Side-chain swaps in a minibinder for a BolA family protein

The target, a bacterial BolA family transcriptional regulator: MTRDELFEILNNGFSESVIEIQDLAGDNDHYAVKIISNEFKGLNKIKQHKLVYDVLGKKMGYTLHALSIKTEVPKE

The starting minibinder, 80 residues long: SRRAELEAKKKELLNNIKLAKKEAKKAIKTGIPKAMILTMMQDIFDDYAEMKKLIDPKELKEVKKEYKKLKKLFKKLKNQ

Structure prediction before any mutation:
Amino acid sequence: MTRDELFEILNNGFSESVIEIQDLAGDNDHYAVKIISNEFKGLNKIKQHKLVYDVLGKKMGYTLHALSIKTEVPKE
Amino acid sequence: SRRAELEAKKKELLNNIKLAKKEAKKAIKTGIPKAMILTMMQDIFDDYAEMKKLIDPKELKEVKKEYKKLKKLFKKLKNQ
Repeated sequence: MTRDELFEILNNGFSESVIEIQDLAGDNDHYAVKIISNEFKGLNKIKQHKLVYDVLGKKMGYTLHALSIKTEVPKE
Repeated sequence: SRRAELEAKKKELLNNIKLAKKEAKKAIKTGIPKAMILTMMQDIFDDYAEMKKLIDPKELKEVKKEYKKLKKLFKKLKNQ
């Protein structure tokens, strides 16, 4: 899955959110993702990650080192 | 205030660590699912690293205690 494909999936699920994606090795395989979203307000970290997993759906076949995810609530 | 924001973030981090420990123990017992929990734990490790830059170590004693327990569970889950 390419960086642009990953961005499209996340952007569709987290509209009006800040989504940053880095291809860690330039290999279209290992990504670091940061999502800053109002949808995370009031949710603990596990529920925030659950929302990300739900948005990614079946595409979460990556190993642990293939996808790094950081969730944040926007600063007011 | 900036101070109140840091205290709230510290409390949130401690709560996230405690919750992640519960989920890690459950995942270790069942062996599934791993990927989400390991990814979430790494996010928490990064949060802890950032908090260390912002807060006096004396104020992080309880957080550090729970963080060490979480690191042990992370290694255990990863080695399954």

The site spans the target's loop residue N44, helical residues K45, I46, H49, K50 and Y53, and strand residues I69, K70 and T71. The binder's first helix lies along N44 to I46, and its second crosses the rest. All structures and outcomes here come from computation, with nothing measured in the lab. Every swap is in the binder, and each variant is compared with the reference, the best design so far.

What does L38F/D43I/D46E/D47Y do to the starting design? It is predicted to be severely damaging, leaving no reliable bound structure. Binder D43 and D47 both formed salt bridges with target K45 and K70, and D43 also hydrogen-bonded to target H49 and T71. Uncharged replacements cannot pair with lysines this way, a likely cause of the loss.

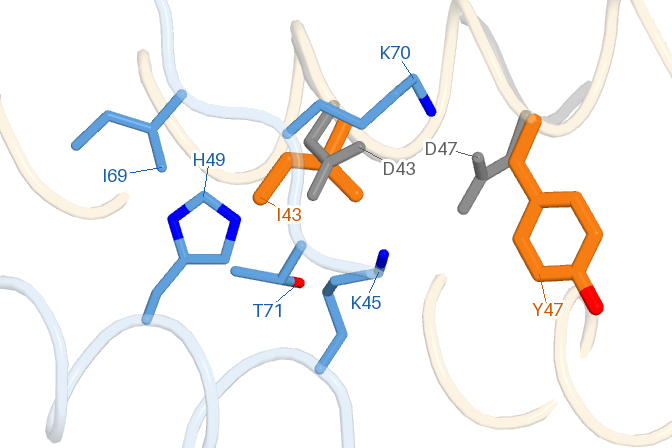
D43I and D47Y, overlaid on the reference pose near target K45, H49 and K70, with old side chains gray, new ones orange and target residues blue. In every panel, a dashed line is a polar contact in that particular model; the text follows the consensus of the predictions, so the two can differ.

How does L19R/A35K/L38Y/D47M fare? By the model, it is far less likely to bind, and its placement is uncertain. Binder L19 rested against target N44, and A35 sat at target Y53. Adding two positive charges while removing the D47 carboxylate probably suits this lysine-rich site poorly.

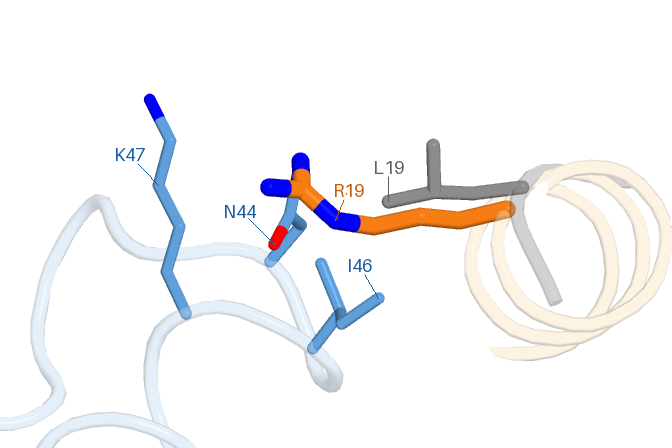
L19R, overlaid on the reference pose beside target N44, I46 and K47.

What about L19K/M36Q/L38A/I44K? The prediction is heavy damage, with no trustworthy pose. Binder M36 lay against target I46, H49, K50 and Y53, and L38 against target L64. These swaps give up hydrophobic surface, and replacing I44 puts a lysine where it could repel target K45.

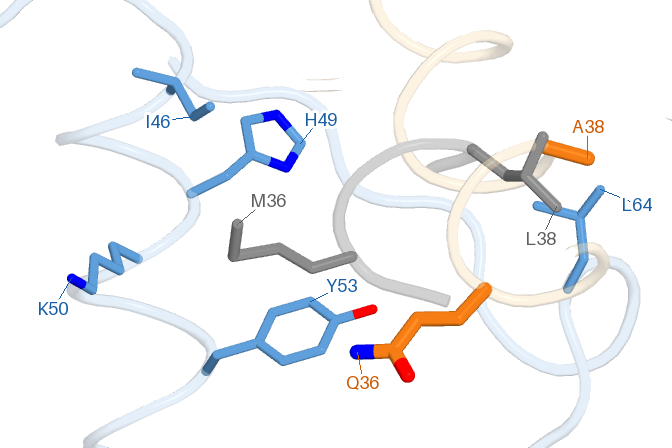
M36Q and L38A, overlaid on the reference pose with target I46, H49, Y53 and L64.

What follows from E12Q/N16D/I32A/T39S? This variant is predicted to be advantageous and becomes the reference. Binder D16 keeps the asparagine's hydrogen bond to the target K45 backbone while adding negative charge near that lysine. In the second helix, T39 leaned on target I69, whereas the smaller serine only brushes it and its neighbors. Binder D46 takes up a salt bridge with target K70 as D47 lets go. Charge and fit may both help, but no single swap can be credited.

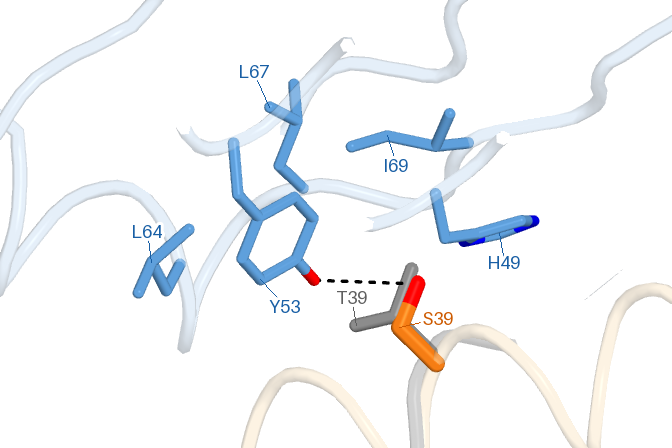
T39S among target H49, Y53, L67 and I69.

Where does Q12S/E23V/D43W/D46Q leave the design? It is much less likely to bind, according to the model, which finds no convincing arrangement. Binder D43 and D46 lose the charges that paired with target K45 and K70, and a bulky tryptophan probably fits badly in the polar space D43 filled.

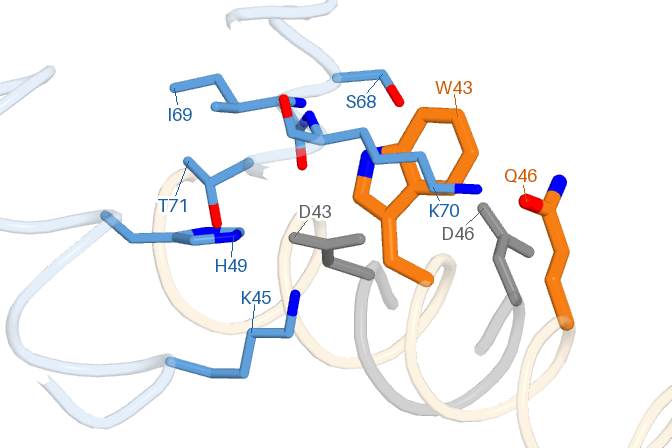
D43W and D46Q beside target K45, H49, K70 and T71.

How does the model judge Q12L/E23N/M36R/D43N? It predicts serious damage and cannot place the binder with confidence. Asparagine at 43 keeps the shape of aspartate but cannot form its salt bridge with target K45. Meanwhile, arginine at 36 brings positive charge toward target K50, so either swap could be responsible.

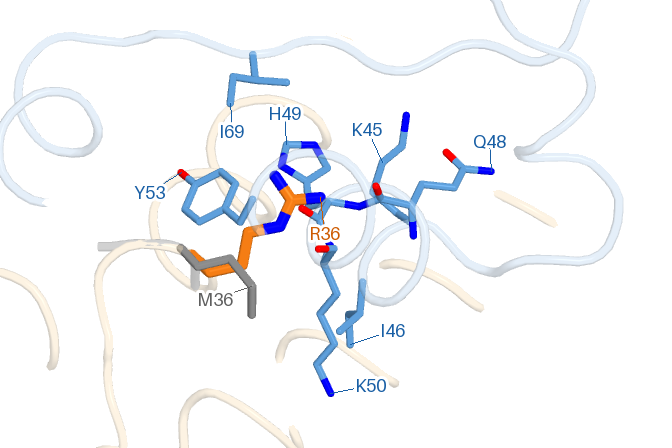
M36R, overlaid on the reference pose near target I46, H49, K50 and Y53.

What is the effect of Q12Y/E23L/A35V/M36W? It is predicted to be strongly damaging. Yet binder L23 still meets target I46, and W36 keeps methionine's partners while also reaching I46. Binder position 35 shifts from target L64 to H65. The contacts offer no clear explanation for so large a drop.

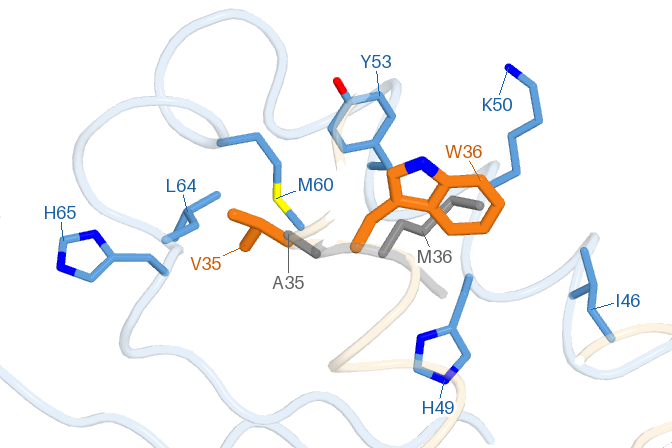
M36W and A35V with target I46, H49, Y53, L64 and H65.

And L19P/I44V? The pair is predicted to be tolerated, with no real gain, so the reference stays. Binder P19 only grazes target N44, where leucine made firmer contact, and V44 rests on target K45 as isoleucine did. Both positions seem to have some latitude, although proline generally strains a helix.

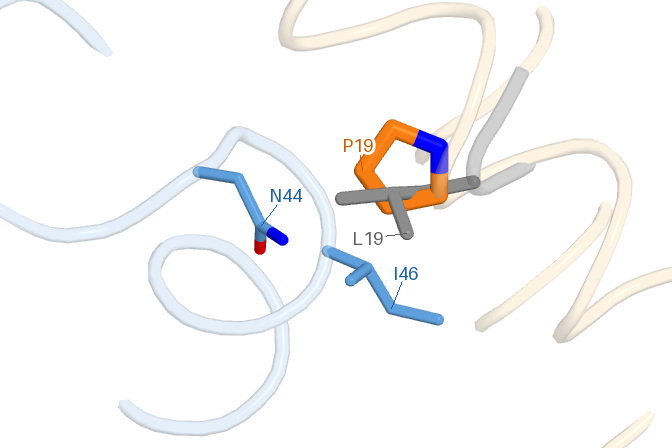
L19P next to target N44 and I46.

What comes of M36E/S39A/D43E/K64R? Binding becomes far less likely in the model, and no dependable pose emerges. Glutamate at 43 keeps the charge but reaches farther, which may upset the hydrogen bonds to target H49 and T71. Glutamate at 36 also puts a charge where methionine lay against target H49 and Y53.

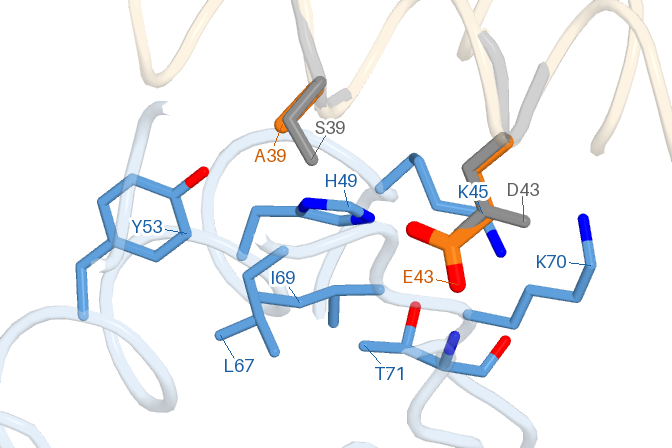
D43E and S39A, overlaid on the reference pose with target K45, H49, Y53 and T71.

How does D16E/M36D/S39L/D46Y turn out? It is predicted to be very damaging, and the bound arrangement is unresolved. A short, charged aspartate is unlikely to cover the surface that binder M36 did. Leucine may crowd position 39, and tyrosine cannot keep the salt bridge from binder D46 to target K70.

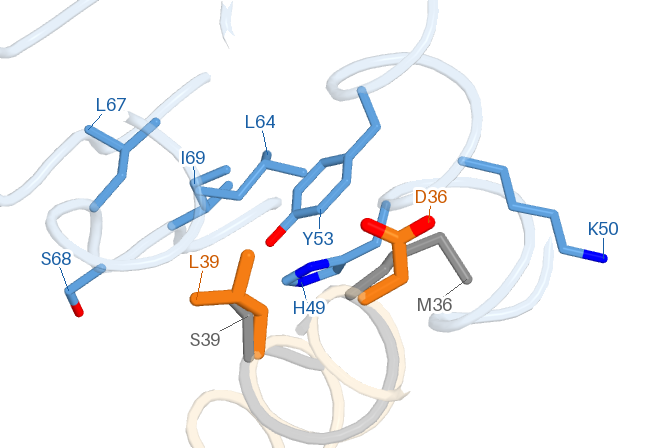
M36D and S39L, overlaid on the reference pose near target H49, Y53, L67 and I69.

What happens with D16H/E23L/D43R/I44V? The model finds it much less likely to bind and gives no firm placement. I44V was tolerated earlier, so suspicion falls on the others, especially D43R, which reverses the charge facing target K45 and K70. D16H removes another acid near target K45.

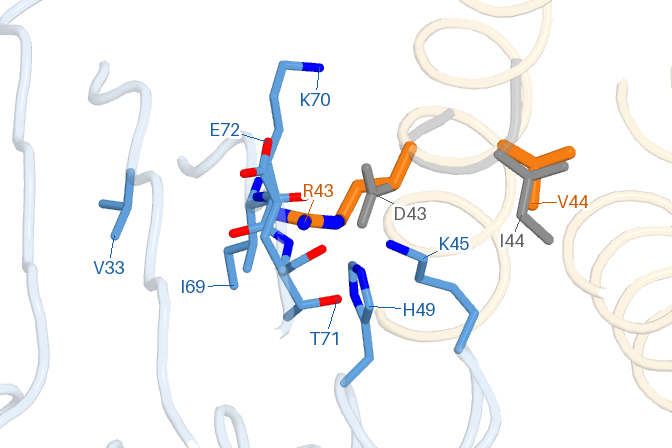
D43R and I44V, overlaid on the reference pose beside target K45, H49, K70 and T71.

What does M40A/K64R bring? It is predicted to be advantageous, and both swaps carry forward into a new reference. Binder A40 touches target K45, I46 and H49 as methionine did, and adds a backbone hydrogen bond to H49. Binder A20 and M36 now reach target I46, and S39 hydrogen-bonds to target H49. The smaller side chain plausibly lets both helices settle closer. Binder position 64, in the third helix, has no lasting target contact before or after, though its contribution cannot be excluded.

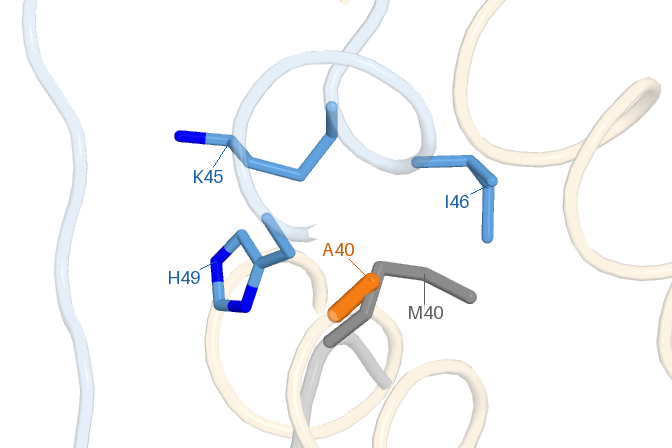
M40A against target K45, I46 and H49.

How does A20H/E23L/M36K/D43E compare? Predicted damage is severe, with no credible pose. Binder A20, E23 and M36 all bordered target I46, and histidine and lysine may suit that hydrophobic side chain poorly. D43E also lengthens the acid that bonded to target K45, H49 and T71.

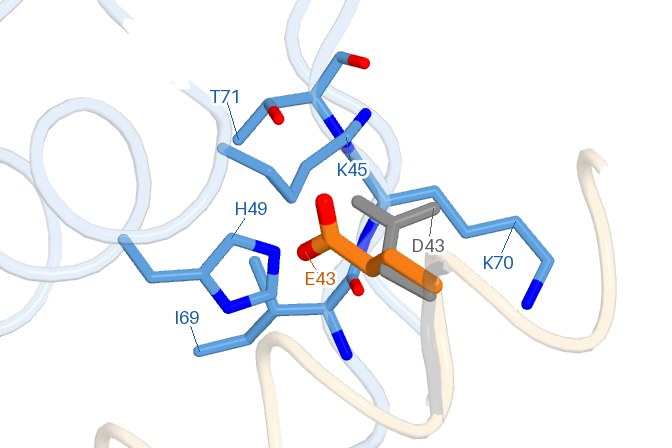
D43E, overlaid on the reference pose with target K45, H49, K70 and T71.

What if Q12E/D16N/A32I/A40M restores four starting residues? By the model, the variant is far less likely to bind. Binder N16 still bonds to the target K45 backbone, but position 40 loses its hydrogen bond to target H49, and binder A20 and M36 leave target I46. This fits methionine acting as a wedge, and shows that the remaining T39S and K64R are not enough to hold the predicted gains.

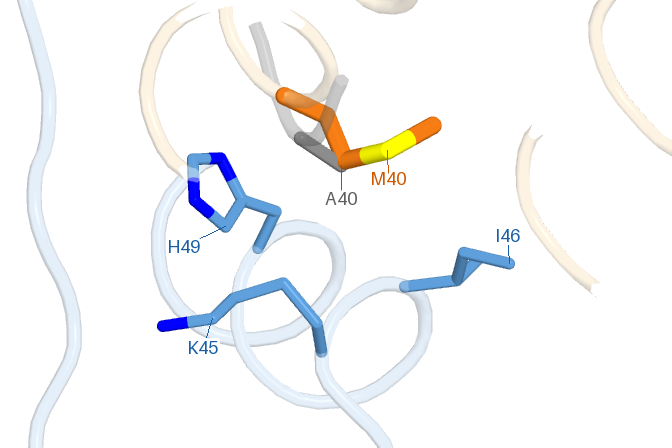
A40M beside target K45, I46 and H49.

What is the result of A20N/M36W/S39N/D43Q? It is predicted to be highly damaging. Binder Q43 keeps the hydrogen bonds to target H49 and T71, but neither it nor D47 forms a salt bridge with target K45. Binder N39 loses serine's bond to target H49, and W36 no longer lies against that ring. Hydrogen bonding at 43 apparently cannot make up for these losses.

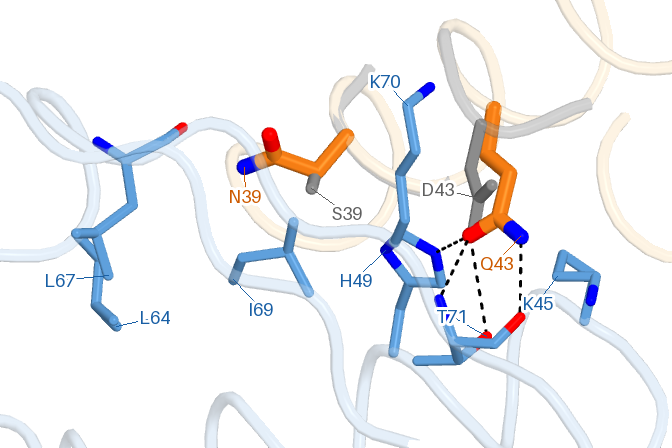
D43Q and S39N near target K45, H49, I69 and T71.

Where does A40F/D43E stand? It is less likely to bind, by the model, though the drop is smaller than with the earlier D43E variants. Binder E43 keeps the salt bridge to target K45 and the bond to H49, but holds T71 only by its backbone. Binder F40 loses target H49, D16 loses its backbone bond to target K45, and A20 and M36 leave target I46. The large ring may be pushing the helices away.

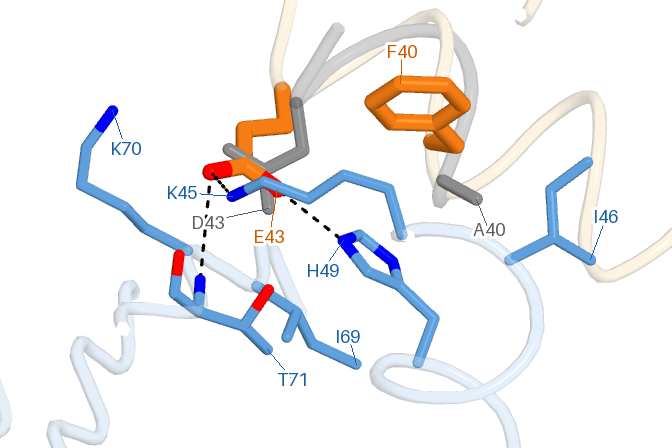
D43E and A40F with target K45, I46, H49 and T71.

How about A40V/I44N? The model predicts that it is damaging. Binder V40 keeps alanine's neighbors but not its backbone bond to target H49, and A20 and M36 again part from target I46. Polar N44 in the binder scarcely reaches target K45. Even valine may be too big at 40, though both swaps could contribute.

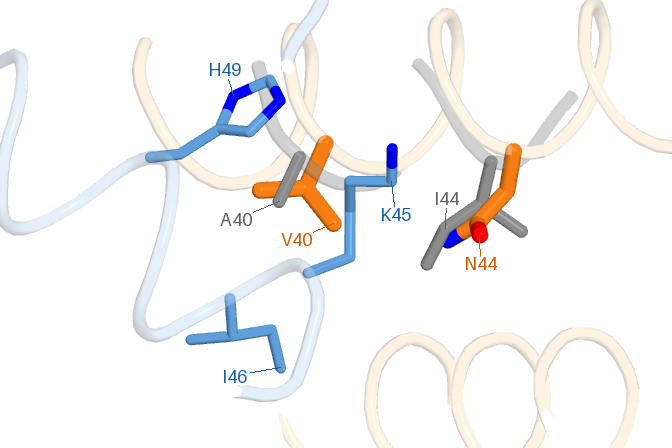
A40V and I44N next to target K45, I46 and H49.

What does A40L/D46W do? It is predicted to be damaging, so the reference stands. Binder W46 touches target K70 without a salt bridge, while D43 and D47 each gain one to that lysine. With leucine at 40, the backbone bond to target H49 disappears, as do the contacts of binder A20 and M36 with target I46. Crowding is again a plausible cause.

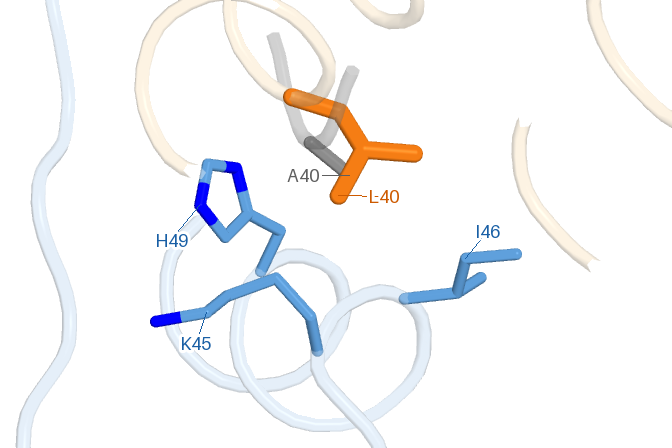
A40L against target K45, I46 and H49.

The best design overall carries E12Q/N16D/I32A/T39S/M40A/K64R. It has a confidently modelled interface and is predicted to be far more likely to bind than the start.

Its sequence: SRRAELEAKKKQLLNDIKLAKKEAKKAIKTGAPKAMILSAMQDIFDDYAEMKKLIDPKELKEVRKEYKKLKKLFKKLKNQ

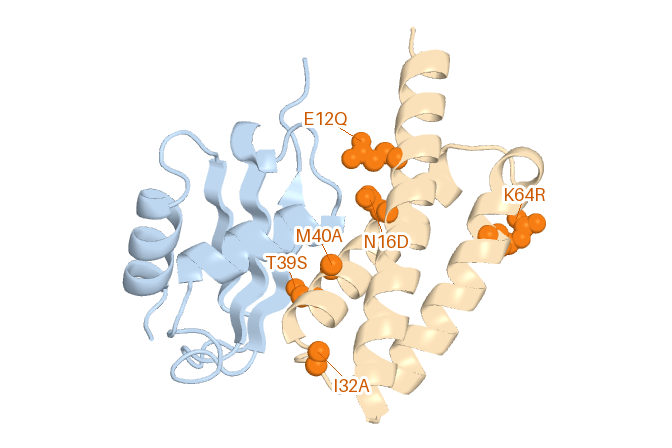
The whole final complex, with the target pale blue, the binder pale orange and side chains that differ from the start as orange spheres.

The predictions favor a binder that meets this target's lysines with acids and fits closely around its I46 and H49. Binder D43 appears central, pairing with target K45 and hydrogen-bonding to H49 and T71. Binder D46 and D47 pair with target K70 and K45, respectively, while D16 bonds to the K45 backbone. Small residues are favored at binder positions 20, 39 and 40, here alanine, serine and alanine, with a flexible, hydrophobic methionine at 36 spanning target I46 to Y53. Binder position 44 accepts isoleucine or valine against target K45.

The predictions argue against added positive charge facing the site, bulk at 40, and replacing D43 or M36. Because swaps always came in groups, these preferences are inferred from recurring patterns.